Nanobody substitutions at a largely nonpolar site on a Tsukamurella flavoprotein

The site on this Tsukamurella flavoprotein is a stretch of helix and loop rich in methionine, leucine and proline, interspersed with threonines and bordered by acidic residues. A binder must cover the uneven nonpolar surface while accommodating its polar groups. All structures and binding effects reported here were computed, and none was measured.

Target sequence: MSRPTLYLIGCASPPVLQMHEWVDRAQEAGWAACVILSEAAATWLTSDQLRHLEESTGHPVRSGPRSPFEPDPLPPAHAAVGVPVTFATLNKIATGVTDTIPVGKVCELAGSGLPVALVPRFHEANMTHPQLPLSMTALSTMGIRVAPTGDADDETFDREFDKALAWLRESL

Starting nanobody sequence: EVQLQASGGGLVQAGGSLRLSCAASRSLSSFLTMGWYRQAPGKQRELVASINKHGPTHYPDSVKGRFAISRDNAENTVYLQMNSLKPEDTAVYYCNTLDRDLRLFWGQGTQVTVSS

Predicted structure:
């Protein structure tokens, strides 16, 4: 059977530095992985790290806008996971502010009825921001699963990523 | 599981006051934020007041100076004092809480109607 395509969407938060790990786990779990990075996150990885991701997945890493006349270099997704997503990205998804590639892709896939999970990492100070309850309500209405990782430690983040992968597979 | 019981809504004349109550089935210390939201027919649910576990409060400009959120940790209850009510404050009011696991709990709404 062909492997379903998973978009791994990484934003500028420290776990993005481990994107090779997230790709490896997704591929071990039976996904054909494709990596999308925010422009900011892409600047945090070296050329060698970006090349490694492209070699591991067999697809280019997408991080910048494309002309509407250029073909999308990635195959169509069956699912997506945001790993990690920032507080800004989470709120933009919830409010439909699709001014970055990560936000645009998440909104397009969720709007198409495809399973999407987010594994956030942001500062504890953002956990009490009054926008967060509103955003969580909107994301739930969109059918998007949000892992309880906000300011969690690395071990919890890792475990919740594996749970998100399992949930995405069950949702196909 | 957290249960939130909102009460105190009703019909009031413009310029009047109401106090809403939200009783929680769990200690308020277990929540990061507690808040009041409202939804008028055909509109999105909007924040009207929040209080975080450290004490700071937040209000949008539309209600600032007229509404006050408070809590009573001994009674596990969050309050919304609404003064100088206007017809545009007419809405269903909901309380909510958010815990550290990003779990969001909503109370049932209580109707507030402000007549001109």
């Amino acid at each position: 059977m062909s492997r379903p395509t998973l978009y791994l969407i990484g934003c500028a938060s420290p776990p993005v530095l481990q994107m090779h790990e997230w790709v490896d786990r997704a591929q071990e779990a039976g996904w054909a992985a494709c990596v999308i990075l925010s422009e900011a996150a892409a600047t945090w990885l070296t050329s060698d790290q970006l090349r490694h991701l492209e070699e591991s997945t067999g697809h280019p890493v997408r991080s910048g806008p494309r002309s509407p006349f250029e073909p999308d270099p990635l195959p169509p997704a069956h699912a997506a996971v945001g790993v990690p997503v920032t507080f800004a990205t989470l709120n933009k998804i919830a409010t439909g502010v699709t001014d970055t590639i990560p936000v645009g892709k998440v909104c397009e896939l969720a709007g198409s009825g495809l399973p999407v999970a987010l594994v956030p990492r942001f500062h504890e100070a953002n956990m009490t921001h009054p926008q967060l309850p509103l955003s969580m309500t909107a994301l739930s209405t969109m059918g998007i699963r949000v892992a309880p990782t906000g300011d969690a430690d690395d071990e919890t983040f890792d475990r919740e990523f594996d749970k998100a992968l399992a949930w995405l597979r069950e949702s196909l | 599981e957290v249960q939130l019981q909102a009460s105190g809504g009703g019909l009031v004349q413009a310029g009047g006051s109401l106090r809403l109550s939200c009783a929680a089935s769990r200690s308020l210390s277990s929540f990061l934020t507690m808040g009041w939201y409202r939804q008028a027919p055909g509109k999105q649910r909007e924040l009207v007041a929040s209080i975080n576990k450290h004490g700071p409060t937040h209000y949008p400009d539309s209600v600032k100076g007229r509404f006050a959120i408070s809590r009573d940790n001994a009674e596990n209850t969050v309050y919304l004092q609404m003064n100088s009510l206007k017809p545009e404050d007419t809405a269903v009011y909901y309380c909510n809480t958010l815990d550290r696991d990003l779990r969001l709990f909503w109370g049932q709404g209580t109707q507030v109607t402000v007549s001109s």

Residues are numbered sequentially along each chain, without an antibody numbering scheme. Each variant was built on and compared with the reference, meaning the best design up to that point, initially the starting nanobody.

(1) T57E replaced the binder's Thr57, a CDR2 residue with no consistent target contact. It left a binder predicted to be about equally good. Glu57 also made no lasting contact, so the added charge presumably lay outside the interface. The reference was unchanged.

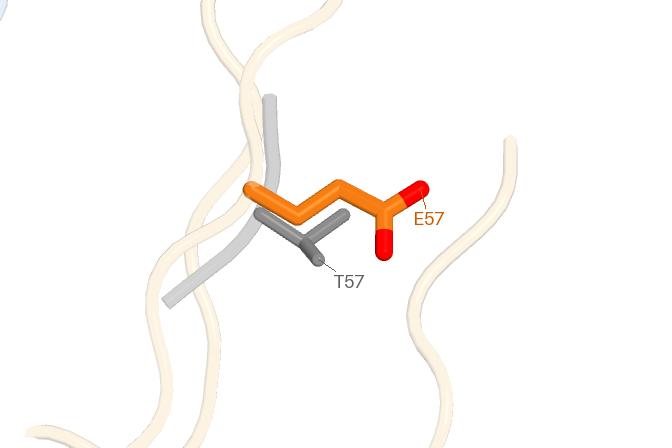
T57E, with the old side chain gray and the new one orange; target residues, blue in the close-ups, are too distant to be drawn here. Here and below, any dashes link polar atoms that lie close in one sampled model; the description keeps to bonds found in a majority of the models.

(2) N96G removed the side chain of Asn96 in CDR3, which grazed the target's Pro133. The computed effect on binding was unfavorable, and the substitution was dropped. Gly96 had no stable contact. Glycine may have cost some packing and loosened the base of the loop.

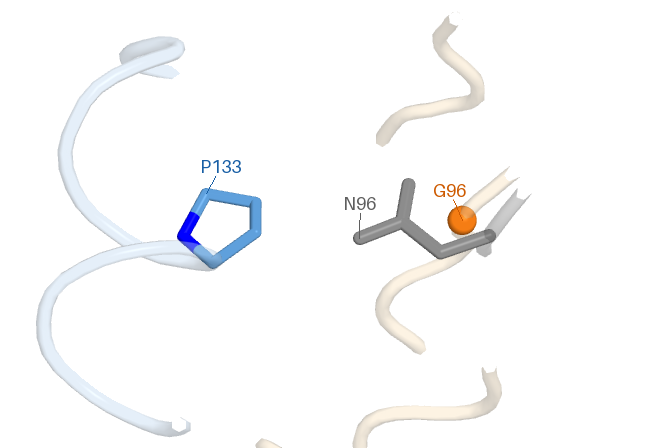
N96G beside the target's Pro133.

(3) S50T added a methyl group to Ser50 in CDR2, which lay in marginal contact with the target's Pro130. The variant was predicted to bind about equally well. Thr50 reached Pro130 only marginally too, and the binder's Thr33 lost its packing against the target's Thr128. The methyl apparently added little useful surface, and serine was retained.

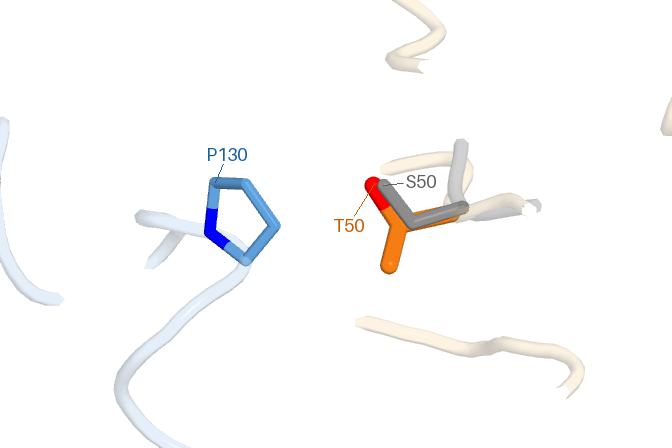
S50T beside the target's Pro130.

(4) T33L replaced Thr33 in CDR1, which rested against the target's Thr128. The modelled interface became stronger, and this variant became the reference. Leu33 kept Thr128 and also reached the target's Pro133. The binder's Tyr37 and Asn96 settled against that proline as well, and Tyr37 gained a hydrogen bond to the target backbone at Pro130, although the binder's Leu104 lost the target's Thr137. The longer nonpolar side chain probably filled space beside the proline ring that threonine could not reach.

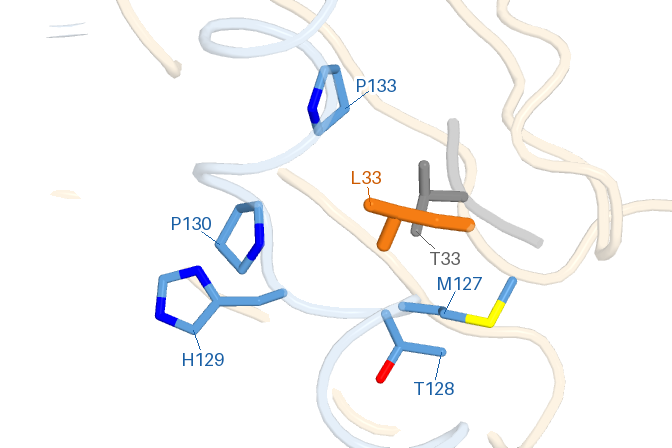
T33L with the target's Met127, Thr128, His129, Pro130 and Pro133.

(5) L102F exchanged Leu102 in CDR3, which lay against the target's Phe122 and Met127, for an aromatic residue. It left a much weaker binder by prediction and was discarded. No reliable binding pose emerged, so new contacts could not be assigned. The rigid ring may not have fitted a space that suited leucine.

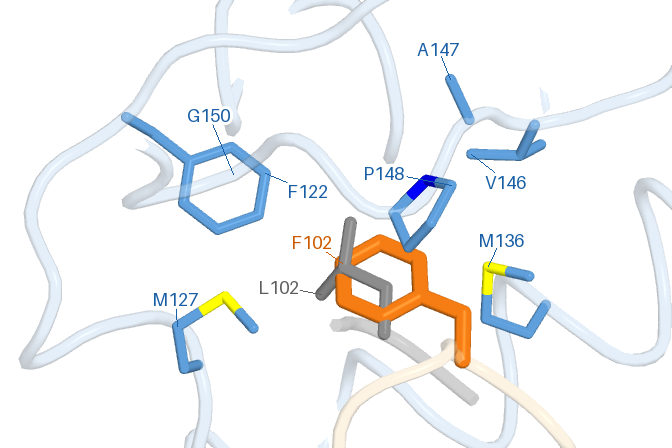
L102F among target residues including Phe122, Met127, Met136 and Pro148.

(6) L32R introduced a positive charge at Leu32 in CDR1, which contacted the target's Met127. The predicted effect was unfavorable, and the reference stood. Arg32 kept the Met127 contact and formed a salt bridge with the target's Asp151, but the binder's Arg100 lost its bridges to the target's Glu124 and Asp151. The two arginines plausibly competed for one acidic patch.

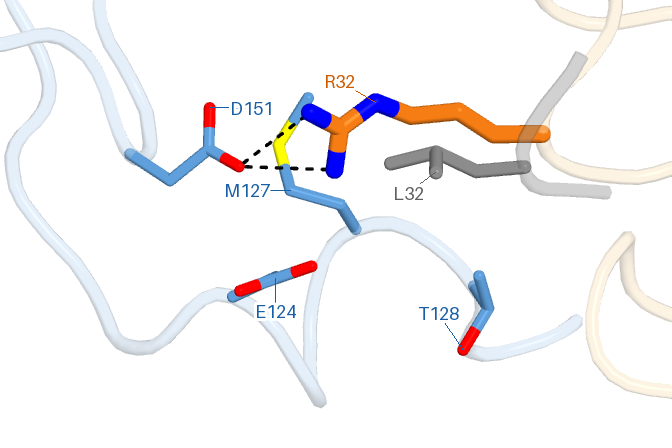
L32R with the target's Glu124, Met127, Thr128 and Asp151.

(7) S50Y placed a large aromatic group at Ser50, still only brushing the target's Pro130. The variant was predicted to bind far worse and was set aside. The complex could not be modelled with confidence. Since threonine had been tolerated, the likely cause was too little room for a ring.

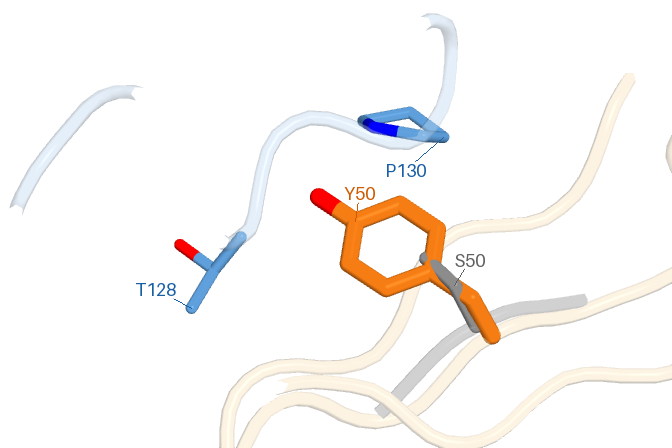
S50Y with the target's Thr128 and Pro130.

(8) L98Y replaced Leu98 in CDR3, which sat against the target's Leu132. The predicted interface became much weaker, so leucine was kept. No dependable pose was obtained. Tyrosine's bulk probably disrupted a close fit between aliphatic side chains.

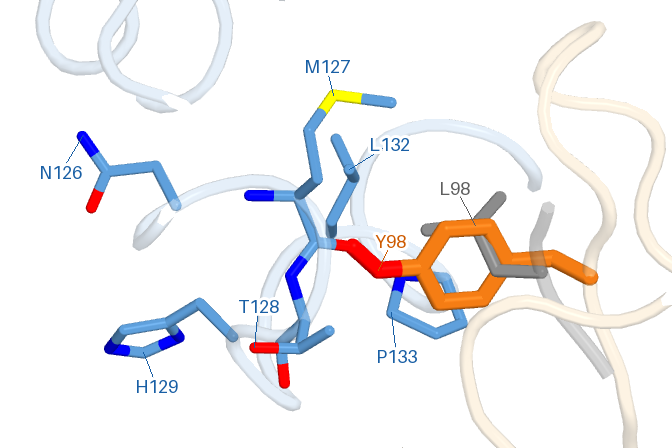
L98Y among target residues including Met127, Leu132 and Pro133.

(9) L33V shortened the binder's Leu33, which spanned the target's Thr128 and Pro133. It left a binder predicted to be much weaker and was not adopted. The model gave no credible pose. Valine, which branches close to the backbone, may have fallen short of Pro133, though this does not explain why the pose was lost when the similarly shaped threonine had supported one.

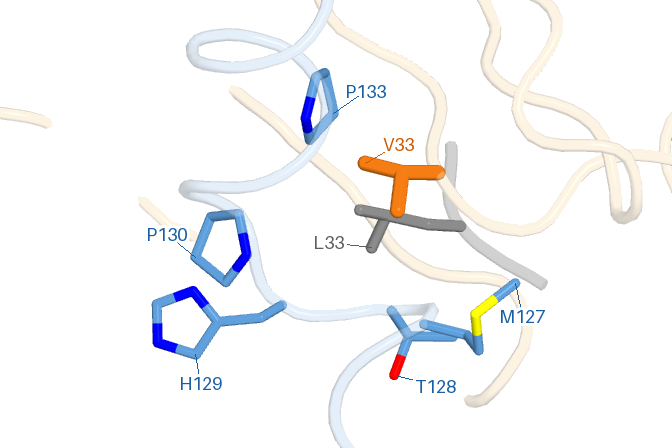
L33V among target residues including Thr128, Pro130 and Pro133.

(10) L32Y/R100K changed Leu32, which touched the target's Met127, and Arg100 in CDR3, which formed salt bridges with the target's Glu124 and Asp151. The computed effect was about neutral, and the reference was unchanged. Tyr32 contacted Met127 and Glu124 and hydrogen-bonded to the latter, while the binder's Lys53 gained a salt bridge to Glu124. Lys100 only skimmed Met127 and Asp151. Gains may have offset losses, but the two substitutions could not be assessed separately.

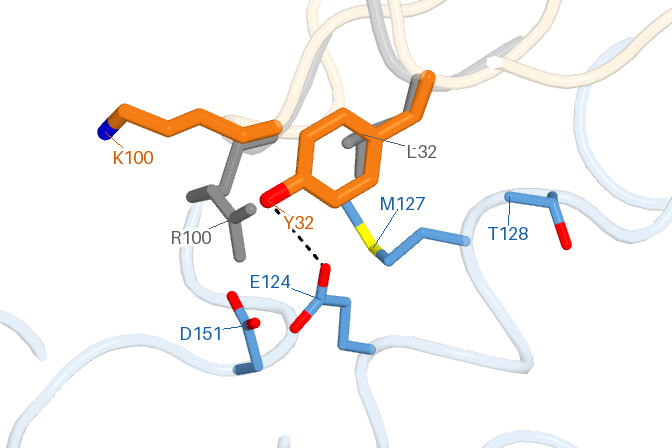
L32Y/R100K with the target's Glu124, Met127, Thr128 and Asp151.

(11) L33T/H58T restored threonine at Leu33, which lay on the target's Thr128 and Pro133, and replaced His58 in CDR2, which lay on the target's Pro130. The variant was predicted to bind worse and was dropped. Thr58 kept Pro130, whereas Thr33 no longer reached Pro133. The binder's Leu104 regained the target's Thr137, and Arg100 lost its bridge to the target's Glu124. The decline was consistent with undoing T33L, although H58T may have contributed.

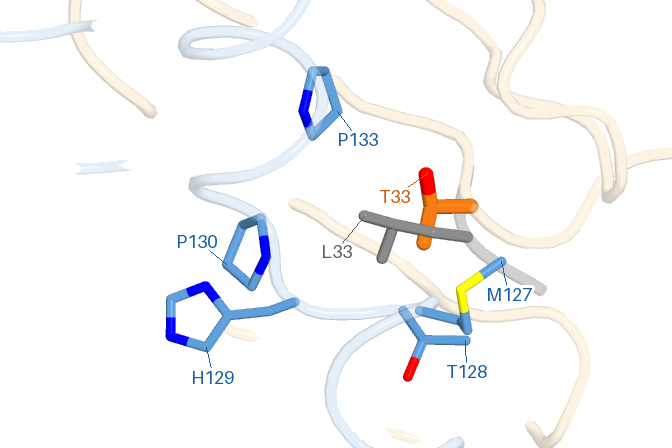
L33T among target residues including Thr128, Pro130 and Pro133.

(12) L104V shortened Leu104 in CDR3, which contacted the target's Pro133. The modelled interface became much stronger, and the variant became the reference. Val104 touched both Pro133 and Met136, and the binder's Leu98, Asp101 and Leu102 gained contacts with the target's Pro133, Pro148 and Met136, respectively. The smaller side chain probably let CDR3 seat more closely. This appeared to outweigh the loss of the binder's Tyr37 packing on Pro133, His58 packing on Pro130 and Arg100 bridge to Glu124.

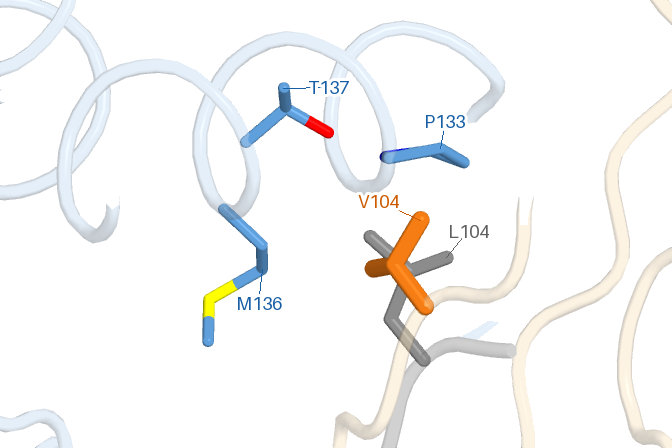
L104V with the target's Pro133, Met136 and Thr137.

(13) L32V/L33Q altered adjacent CDR1 residues, Leu32 on the target's Met127 and Leu33 on its Thr128 and Pro133. The pair left a binder predicted to be stronger, and both substitutions entered the reference. Val32 kept Met127. Gln33 preserved leucine's packing and added hydrogen bonds to the target backbone at Met127 and His129. Glutamine's combination of reach and a polar tip offered a plausible explanation, but neither substitution was tested alone.

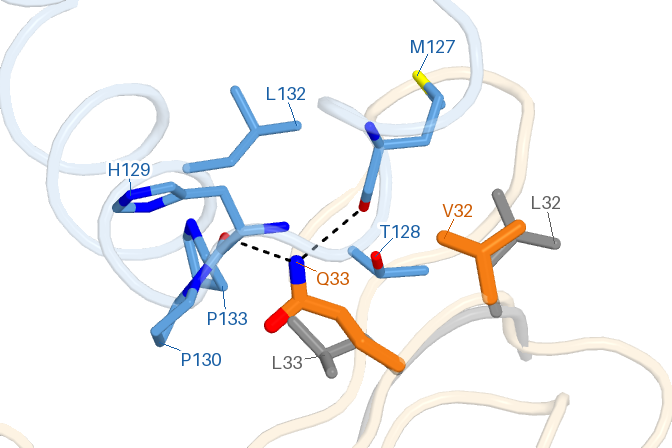
L32V/L33Q among target residues including Met127, Thr128, His129 and Pro133.

(14) S50N modestly enlarged the binder's Ser50, which remained at the fringe of the target's Pro130. The predicted effect was about neutral, and serine stayed. Asn50 made fuller contact with Pro130 to no evident benefit. The position seemed to accept small polar residues interchangeably.

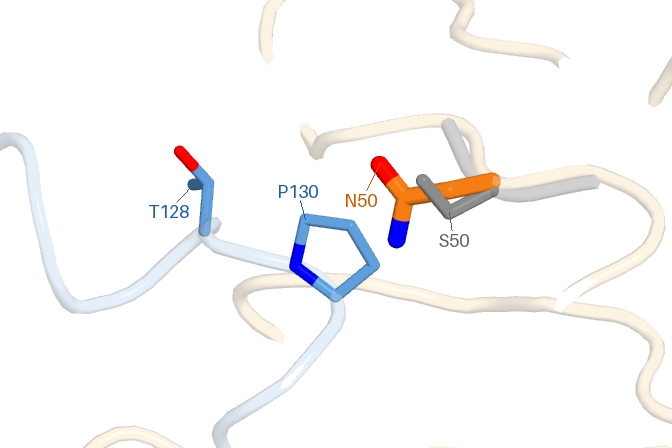
S50N with the target's Thr128 and Pro130.

(15) R100L removed the charge of the binder's Arg100, which paired with the target's Asp151. The variant was predicted to bind worse and was not kept. Leu100 made only glancing contact with the target's Met127. A nonpolar side chain at this acidic edge apparently offered little to replace the salt bridge.

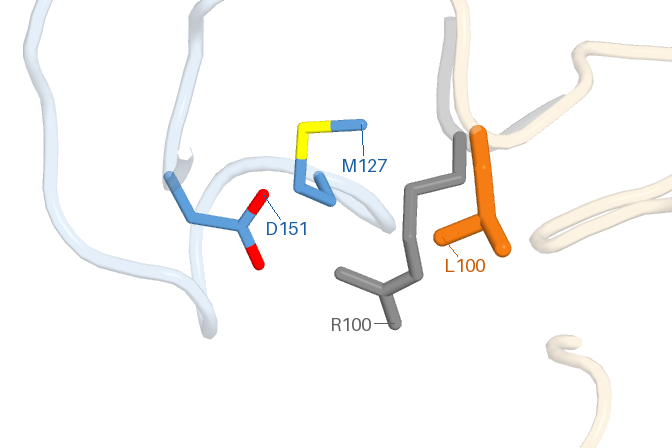
R100L with the target's Met127 and Asp151.

(16) N96K put a long, charged side chain in place of the binder's Asn96, which rested on the target's Pro133. The computed interface became much weaker, and asparagine was retained. The nanobody adopted a different pose, with Lys96 contacting the target's Ser171 and hydrogen-bonding to its backbone. Lysine was probably too long or too costly to bury beside the proline.

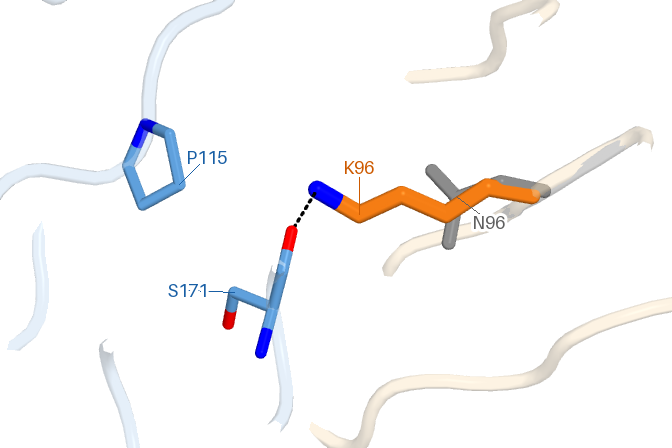
N96K with the target's Pro115 and Ser171, with the previous binder overlaid on the new pose.

(17) N52H/L98W replaced Asn52 in CDR2, which touched the target's Thr128, and Leu98, which touched its Leu132 and Pro133. The pair left a binder predicted to be much weaker, and the reference stood. His52 kept Thr128, while Trp98 spread over Met127, Thr128, Leu132 and Pro133 and hydrogen-bonded to the Met127 backbone. The binder's Tyr37 regained Pro133, but Val32 lost Met127, and Gln33 traded its backbone bonds at Met127 and His129 for bonding at Thr128. The indole may have crowded CDR1, in keeping with the poor result for L98Y, although an effect of N52H could not be excluded.

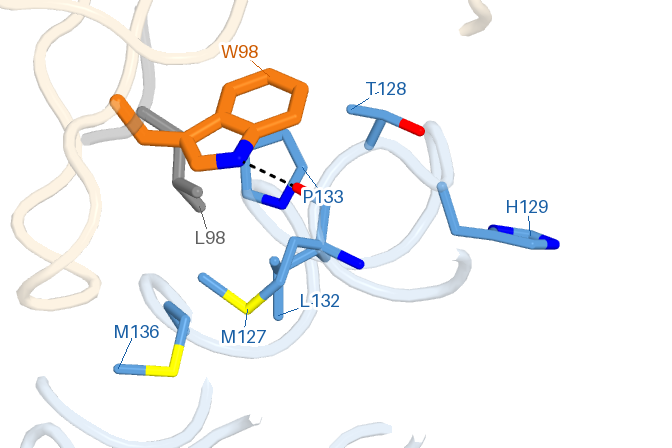
L98W among target residues including Met127, Thr128, Leu132 and Pro133.

The best design overall was variant 13, which differed from the start by L32V/T33Q/L104V. It was predicted to bind far better than the starting nanobody, and its interface was modelled with confidence.

Final nanobody sequence: EVQLQASGGGLVQAGGSLRLSCAASRSLSSFVQMGWYRQAPGKQRELVASINKHGPTHYPDSVKGRFAISRDNAENTVYLQMNSLKPEDTAVYYCNTLDRDLRVFWGQGTQVTVSS

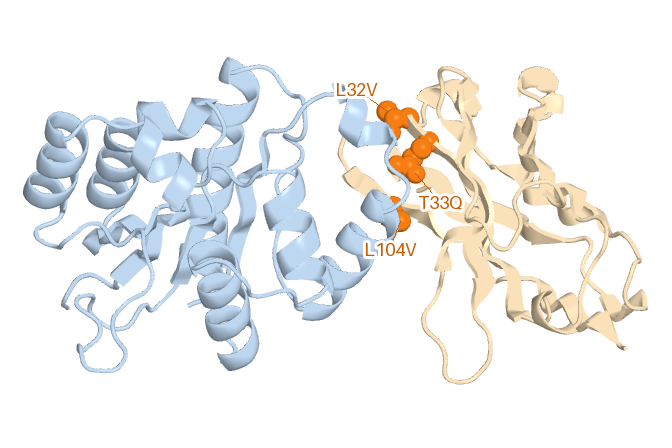
The final complex, with the target pale blue, the binder pale orange and side chains that differ from the start as orange spheres.

For this target, the predictions favored compact aliphatic side chains over the nonpolar patch formed by Met127, Leu132, Pro133 and Met136, namely leucine at binder positions 98 and 102 and valine at 104. Position 33 did best with enough length to reach the target's Pro133, supplied by leucine or by glutamine, which also bonded to the target backbone in the design carrying Val32. The predictions further favored Asn96 beside Pro133, a small polar residue at 50, and Arg100 facing the target's Asp151. The binder's framework residues Tyr37 and Trp106, never varied, covered the target's Leu134 and hydrogen-bonded to its Pro130 backbone and Thr137, respectively. The predictions argued against aromatic rings at binder positions 50, 98 and 102, short branched residues at 33, glycine or lysine at 96, leucine at 100, and a competing arginine at 32.